This site on the DUF4019 domain-containing protein from a Gammaproteobacteria bacterium posed a mixed chemical problem. A binder had to cover a sheet where hydrophobic side chains lay among histidines and amides, while also accommodating a tryptophan-bearing loop and glutamates on nearby helices.

Target sequence: MEPIAVSRVSRRWGAKALAGAVLGTALWLLAGCGESNPEAERAAVAATVPILERLDAGDYDAVHAAASPFLKDEVPHDEWLAEVQALRGPLGAHESRAVGNTTYVNNPWGAPKGEYVIVSYDSRWQNGIIHENLSMQRQPNGAWRLAGYHAQQQ

The starting minibinder, of 87 residues: MDELEKMSPKELKFIMLFMYGRERRKARRKIKKASDEVREKAENVLDSMDKLMNYVLQSNSDDKELYIGLFMLLIELIEELVDVLEQ

Predicted structure:
């Protein structure tokens, strides 16, 4: 498993190309595969902020209640509570968070038709560092709602 | 296989994340009923899946063959997880 970390070398290229919002956009297009949607990505990132605030406050019920129908169907309420508590409970107090990659996908194979953005965060907690990945799904009314939450301890 | 070859790196990442989440939840349901020995083995496979997904989601590579290889590895881990939990 660990030998597959060859991807770390590949990431060096992308990180070095970024210089700022405007230059970052231009460099993204140059390095890009034509699958980015900066406006959708910015809107999805903005929509993650209140979701993360509620998660950090321990208001897990409210996050599930406001999530997309897709998430509610995939992750029943009791399983949602168990998963987020098991992940976040041992971490102690949240300290800081920085947005990392955003990944835009339109009409992905194997999921409901529509637009998605995976918003990745580097998240520092009292007892550890985790990578938080929020899958955001655009609703028919244009709003972005949570469609998945996955995090892995580093 | 032909479907994987048509997918972009971003699409492959999305599908892997979707499959990983779904299979992880199914395994957690079964672990509740499992013996301590089966649970320990299943947890080891789940840990490997978590590490794989960390590398996938953090990667900025454009190399589609890399992601296809990682997808096949995820499938192998899921199959191992299923086998362990059917003991």
């Amino acid at each position: 498993m660990e030998p597959i970390a060859v991807s770390r070398v590949s990431r060096r290229w992308g990180a070095k190309a970024l210089a700022g919002a405007v230059l970052g956009t231009a460099l993204w297009l140059l390095a890009g595969c034509g699958e980015s949607n900066p406006e959708a990505e910015r809107a999805a990132v903005a929509a993650t902020v209140p979701i993360l605030e509620r998660l950090d406050a321990g208001d897990y019920d409210a996050v599930h209640a406001a999530a997309s129908p897709f998430l509610k169907d995939e992750v029943p309420h009791d399983e949602w509570l168990a998963e987020v508590q098991a992940l976040r409970g041992p971490l102690g107090a949240h300290e800081s968070r920085a947005v990392g990659n955003t990944t835009y996908v339109n009409n992905p194979w194997g999921a409901p038709k529509g637009e998605y953005v995976i918003v990745s965060y580097d998240s520092r907690w009292q007892n550890g560092i985790i990578h938080e990945n929020l899958s955001m799904q655009r609703q028919p009314n244009g709003a972005w709602r949570l469609a998945g939450y996955h995090a892995q301890q580093q | 296989m032909d479907e994987l070859e048509k997918m972009s790196p971003k699409e492959l990442k999305f599908i892997m994340l979707f499959m990983y989440g779904r299979e992880r939840r199914k395994a957690r349901r079964k672990i509740k009923k499992a013996s301590d020995e089966v649970r320990e083995k299943a947890e080891n496979v789940l840990d490997s899946m978590d590490k794989l997904m960390n590398y996938v989601l953090q990667s900025n590579s454009d190399d589609k063959e890399l992601y296809i290889g990682l997808f096949m590895l995820l499938i192998e881990l899921i199959e191992e997880l299923v086998d362990v939990l059917e003991q």

All structures and binding outcomes here were computed, not measured.

## Round 1: Leu17 and Gln58

The variant with methionine in place of both Leu17 and Gln58 was predicted to bind far more weakly than the starting design. On helix 2, Met17 still lay against the target's Ile118 and His150. On helix 3, Met58 reached target Gln154 but lost glutamine's hydrogen bond to target His131. That loss, or methionine's flexibility, may have been costly.

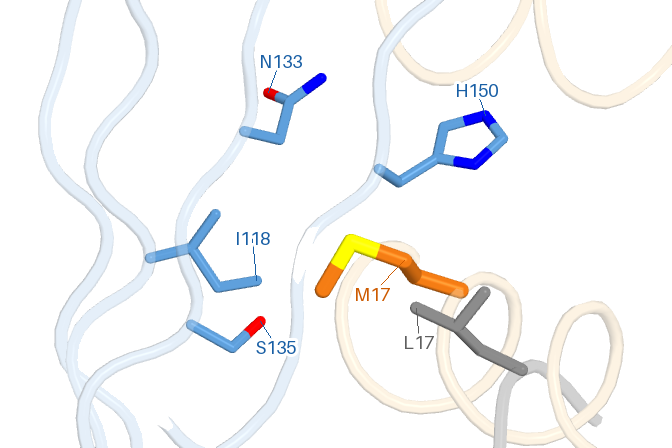
Methionine (orange) in place of Leu17 (gray), with target Ile118, Asn133 and His150 (blue). In every panel, a dashed line is a polar contact in that particular model; only those that persist from model to model count as bonds in the text.

## Round 2: Glu3 and Leu17

With leucine in place of Glu3 and glutamine in place of Leu17, the modelled complex seemed far more loosely bound, and the binder could not be placed reliably. Glu3, on helix 1, had rested on target Trp109. I suspected the polar amide facing target Ile118, though neither edit was isolated.

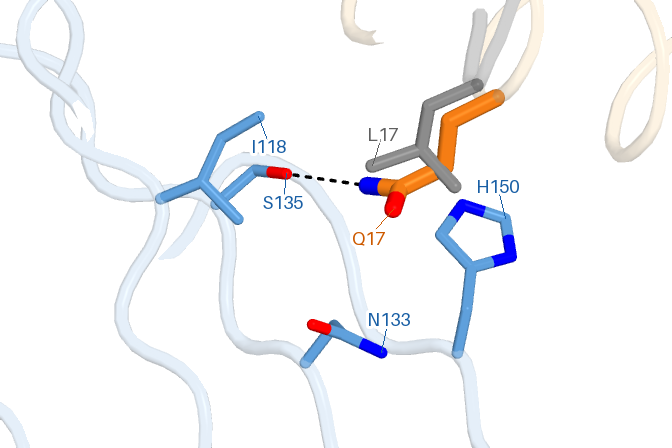
Glutamine in place of Leu17, with target Ile118 and His150.

## Round 3: Glu3 and Ser8

Computation gave tighter binding for isoleucine in place of Glu3 and asparagine in place of Ser8, and this became the running best. Ile3 let go of target Trp109, while loop residue 8 traded a hydrogen bond to target Glu35 for packing against Gly34. The binder shifted, bringing its Pro9, Lys10 and Tyr20 onto target Cys33, Gly34 and Gln152, respectively, which may explain the gain.

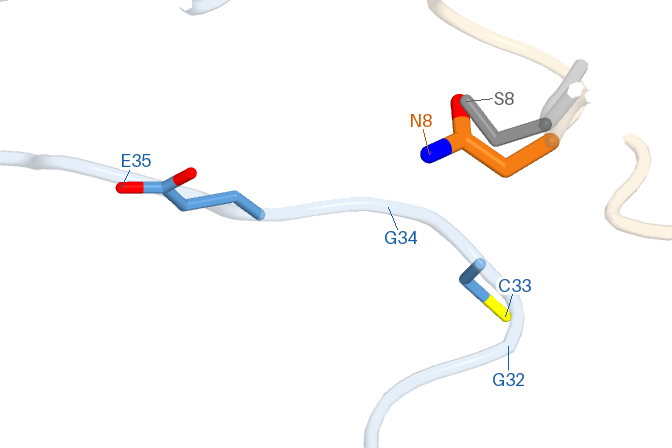
Asparagine in place of Ser8, with target Gly34 and Glu35.

## Round 4: Gly21 and Leu57

The variant with proline in place of Gly21 and methionine in place of Leu57 was expected to bind more weakly than the running best. Both new side chains met target His150, but binder Leu17 lost that contact, and residue 57 lost its backbone hydrogen bond to target Asn101. Proline may have distorted helix 2.

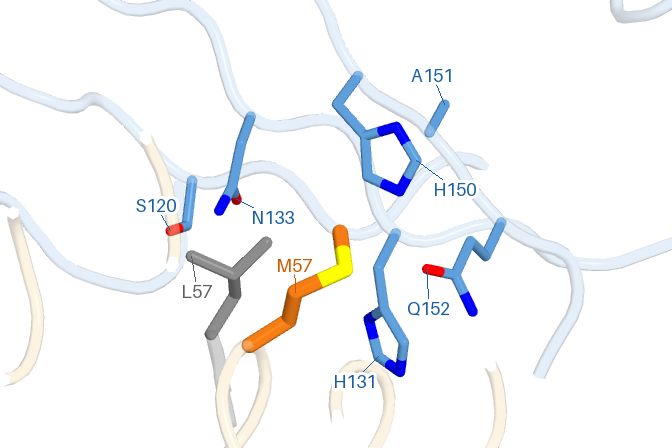
Methionine in place of Leu57, with target His131, Asn133, His150 and Gln152.

## Round 5: Glu11 and Arg25

With aspartate in place of Glu11 and methionine in place of Arg25, the predicted complex seemed far looser, its arrangement uncertain. Glu11 had only grazed target Val105, whereas Arg25 had lain across target Val75 and Glu79 and paired with Glu83. Losing that salt bridge was the likelier cause.

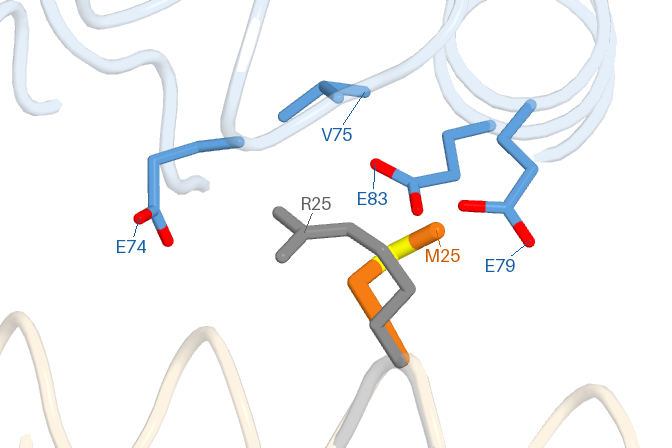
Methionine in place of Arg25, overlaid on the earlier pose, with target Val75, Glu79 and Glu83.

## Round 6: Asn8 and Phe18

Computed binding was essentially unaltered for proline in place of Asn8 and glutamine in place of Phe18, so neither was kept. Pro8 extended the contact from target Gly34 to Gly32 and Cys33. Gln18 only brushed target Phe70 and Ser135, where phenylalanine had packed, so gains and losses perhaps cancelled.

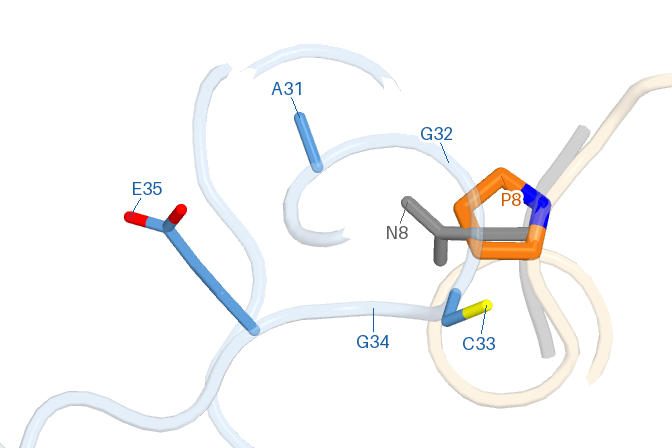
Proline in place of Asn8, with target Gly32, Cys33 and Gly34.

## Round 7: Lys10 and Phe14

The variant with glutamine in place of Lys10 and proline in place of Phe14 was predicted to bind far more weakly, with no dependable placement. Lys10 had hydrogen-bonded to the backbone of target Glu35. Phe14 had nestled among target Val105, Pro108, Ala111, Tyr116 and Ile118, so proline probably both uncovered this hydrophobic patch and disrupted helix 2.

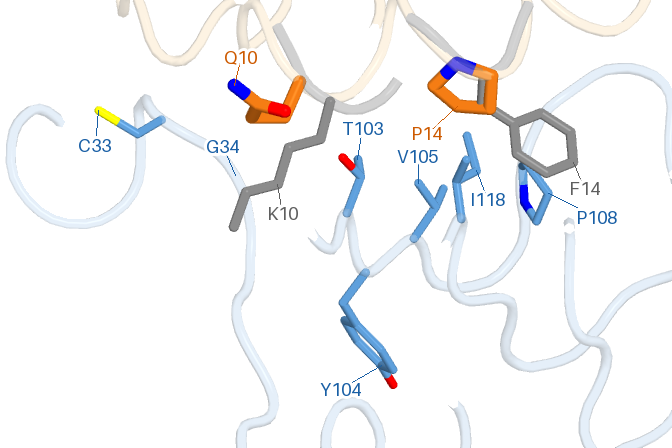
Glutamine in place of Lys10 and proline in place of Phe14, overlaid on the earlier pose, with target Thr103, Val105 and Ile118.

## Round 8: Phe18 and Asp62

With tyrosine in place of Phe18 and valine in place of Asp62, the modelled complex seemed about as tightly bound, and the running best stood. Tyr18 kept target Phe70 and exchanged Ser135 for a hydrogen bond to Glu74, perhaps worth little in competition with water. Loop residue 62 still touched target Cys33.

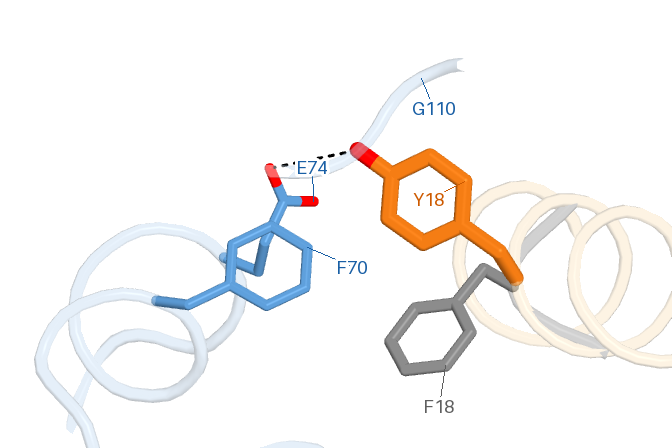
Tyrosine in place of Phe18, the old binder overlaid on the new pose, with target Phe70 and Glu74.

## Round 9: Leu17 and Arg22

Computation gave far weaker binding for valine in place of Leu17 and glutamine in place of Arg22. The shorter valine held target Ile118 but no longer reached His150, and neutral glutamine gave up the salt bridge to target Glu74. Either loss along helix 2 could have mattered.

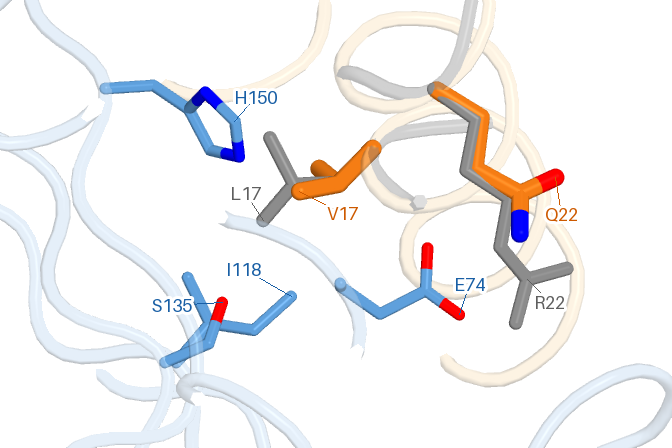
Valine in place of Leu17 and glutamine in place of Arg22, the old binder overlaid on the new pose, with target Glu74, Ile118 and His150.

## Round 10: Asn8 and Arg22

The variant with glutamine in place of Asn8 and glutamate in place of Arg22 was expected to bind far more weakly. Gln8 left target Gly34. In a shifted pose, Glu22 found target Trp13 and Lys16 but stayed near Glu74, where repulsion presumably replaced the old attraction.

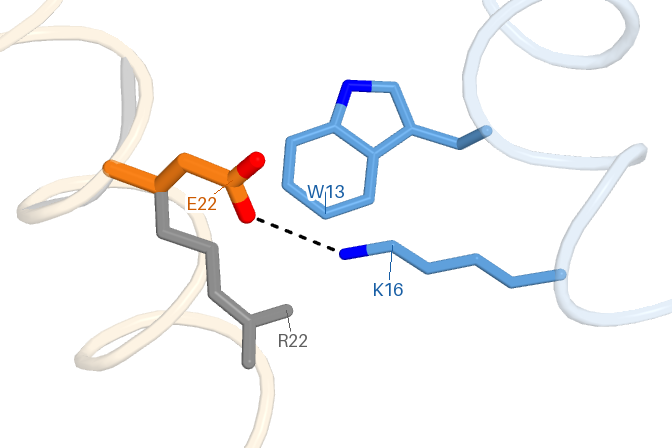
Glutamate in place of Arg22, the old binder overlaid on the new pose, with target Trp13 and Lys16.

## Round 11: Phe18 and Asp62

With histidine in place of Phe18 and lysine in place of Asp62, the predicted complex seemed more tightly bound, and both edits were carried forward. His18 only skimmed target Phe70, and Lys62 lost aspartate's contact with target Cys33. These contacts did not explain the gain.

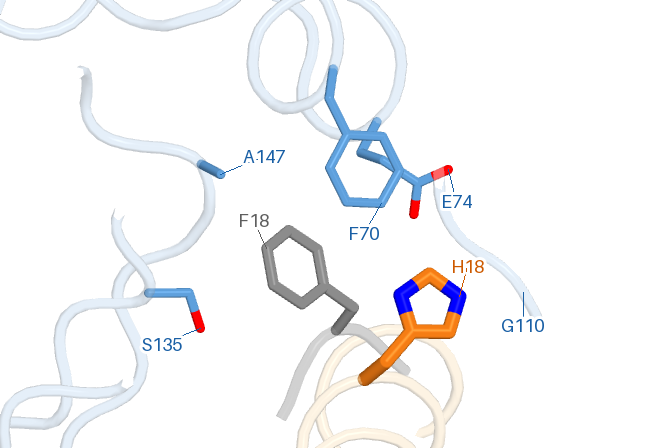
Histidine in place of Phe18, with target Phe70 and Ser135.

## Round 12: Met7 and Met72

Computed binding hardly changed for leucine in place of Met7 and glutamate in place of Met72, and neither was retained. Leu7 lost methionine's contact with target Trp109, suggesting it was dispensable. Position 72, on helix 4, had no stable target partner either way.

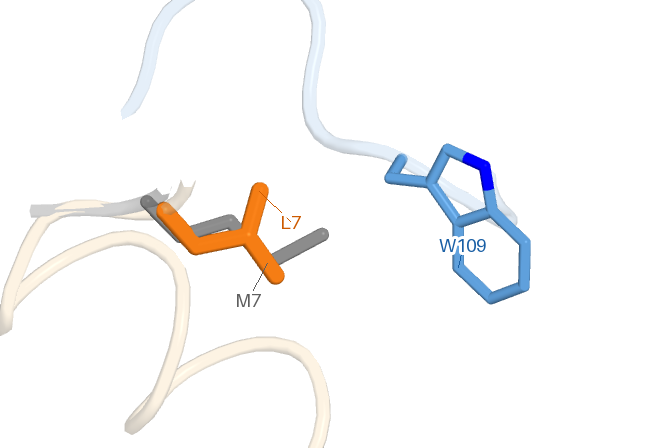
Leucine in place of Met7, with target Trp109.

## Round 13: His18 and Asp47

The variant with methionine in place of His18 and serine in place of Asp47 was predicted to bind on par with the running best, which stayed. Met18 packed more fully against target Phe70, without evident benefit, while position 47 on helix 3 remained unengaged.

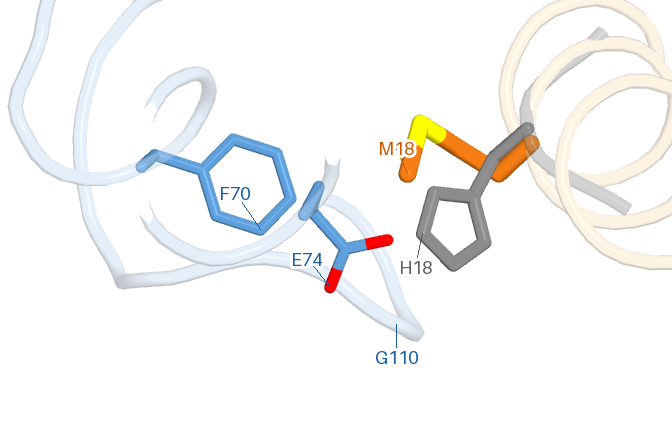
Methionine in place of His18, with target Phe70.

## Round 14: Lys10 and Leu57

With asparagine in place of Lys10 and methionine in place of Leu57, the modelled complex seemed more tightly bound and became the running best. Asn10 stayed on target Thr103 and added hydrogen bonds to the backbone of Glu35 and Tyr104, a job suited to a short amide. Met57 added target Ile118 to its packing on Asn133 and, unlike in round 4, kept its backbone bond to target Asn101. Either edit, or both, could have helped.

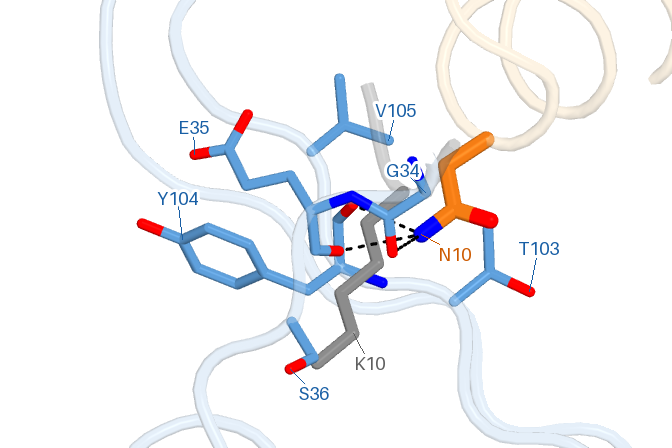
Asparagine in place of Lys10, with target Glu35, Thr103 and Tyr104.

## Round 15: Pro9 and Met53

Computation gave much the same binding for valine in place of Pro9 and isoleucine in place of Met53, so both were dropped. Val9 gained a backbone hydrogen bond with target Gly32, and Ile53 reached target Gln152. Binder Asn10 and Arg24, however, lost their bonds to target Glu35 and Ala151, possibly offsetting those gains.

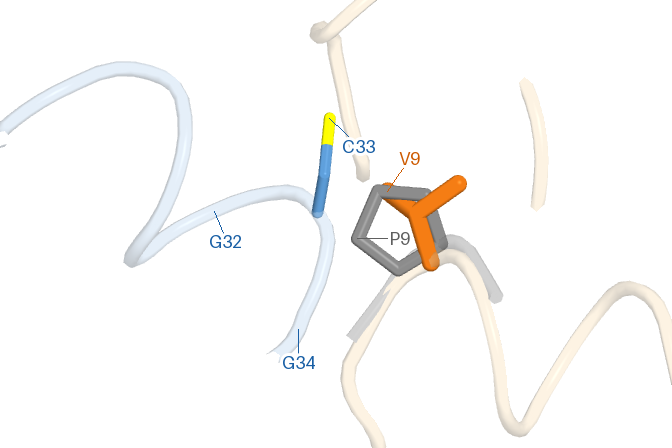
Valine in place of Pro9, with target Gly32 and Cys33.

## Round 16: Ser48 and Met53

The variant with glutamate in place of Ser48 and isoleucine in place of Met53 was expected to roughly match the running best and was set aside. Both sites seemed peripheral: residue 48 never settled against the target, and Ile53 only grazed target Gln152.

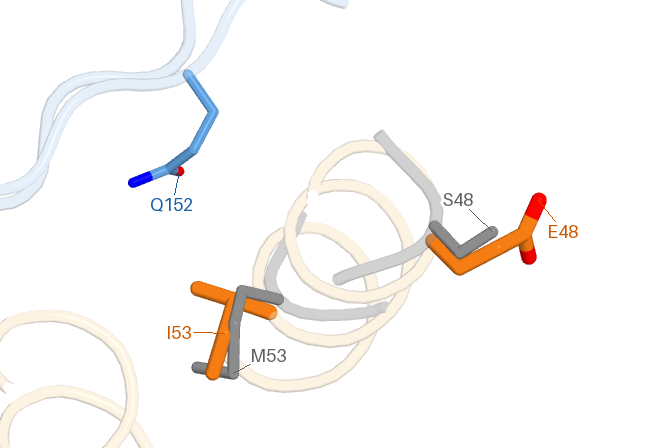
Glutamate in place of Ser48 and isoleucine in place of Met53, with target Gln152.

## Round 17: Asp2 and Lys64

With glutamate in place of Asp2 and arginine in place of Lys64, the predicted complex seemed about as tight, and neither edit was adopted. Both preserved charge, on helices 1 and 4, at positions lacking lasting target contact before or after.

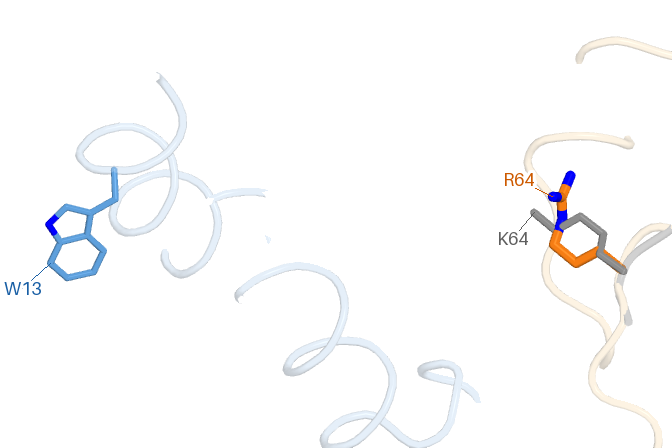
Arginine in place of Lys64, with target Trp13.

## Round 18: Ile15 and Ser48

Computed binding was about the same for phenylalanine in place of Ile15 and glutamate in place of Ser48, leaving the running best unchanged. Phe15 leaned on target Trp109 as isoleucine had, its ring apparently adding little, and Glu48 again found no partner.

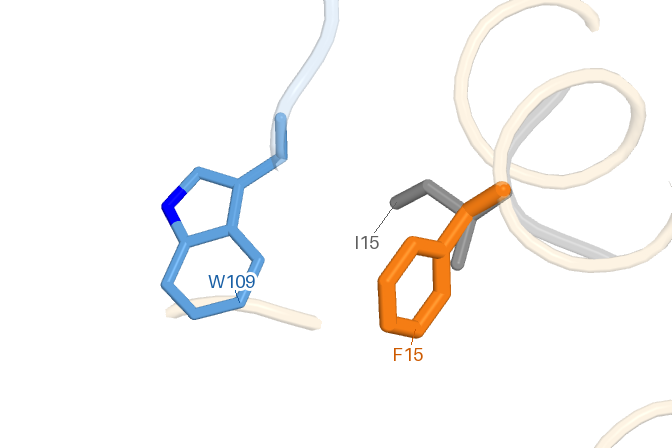
Phenylalanine in place of Ile15, with target Trp109.

## What the predictions favored

The overall best came from round 14 and carried Ile3, Asn8, Asn10, His18, Met57 and Lys62. It was predicted to bind far better than the start, with a confidently modelled interface.

Final sequence: MDILEKMNPNELKFIMLHMYGRERRKARRKIKKASDEVREKAENVLDSMDKLMNYVMQSNSKDKELYIGLFMLLIELIEELVDVLEQ

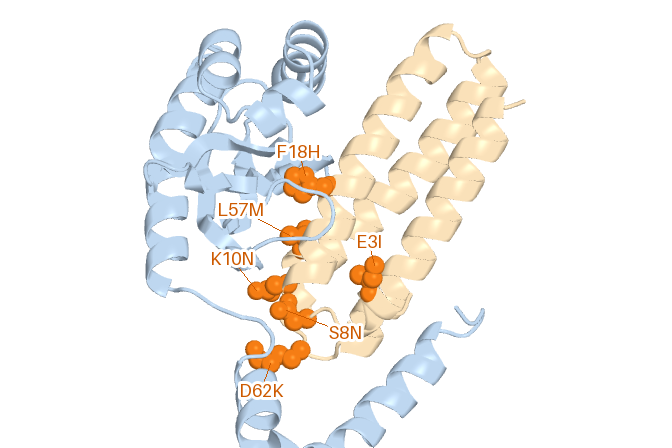
The final complex, with the target pale blue, the binder pale orange and side chains differing from the start as orange spheres.

Because edits came in pairs, each position's role remained an inference. The predictions favored an interface carried by binder helix 2: aromatic Phe14 on the target's hydrophobic patch, Leu17 spanning target Ile118 and His150, and positively charged Arg22, Arg25 and Arg29 opposite target Glu74, Glu83 and Glu79, although Arg29 was never varied. Around this core, they favored a short amide at binder position 10 to bond with target backbone, a flexible hydrophobic side chain at 57, and a hydrogen-bond partner for target His131 at 58. Binder position 18 tolerated varied chemistry, and 15 accepted either hydrophobic residue tried.

The changes to avoid were those that accompanied weaker predicted binding: proline in the body of helix 2, replacing Leu17 even with methionine or valine, and removing or reversing the positive charges facing the target's glutamates.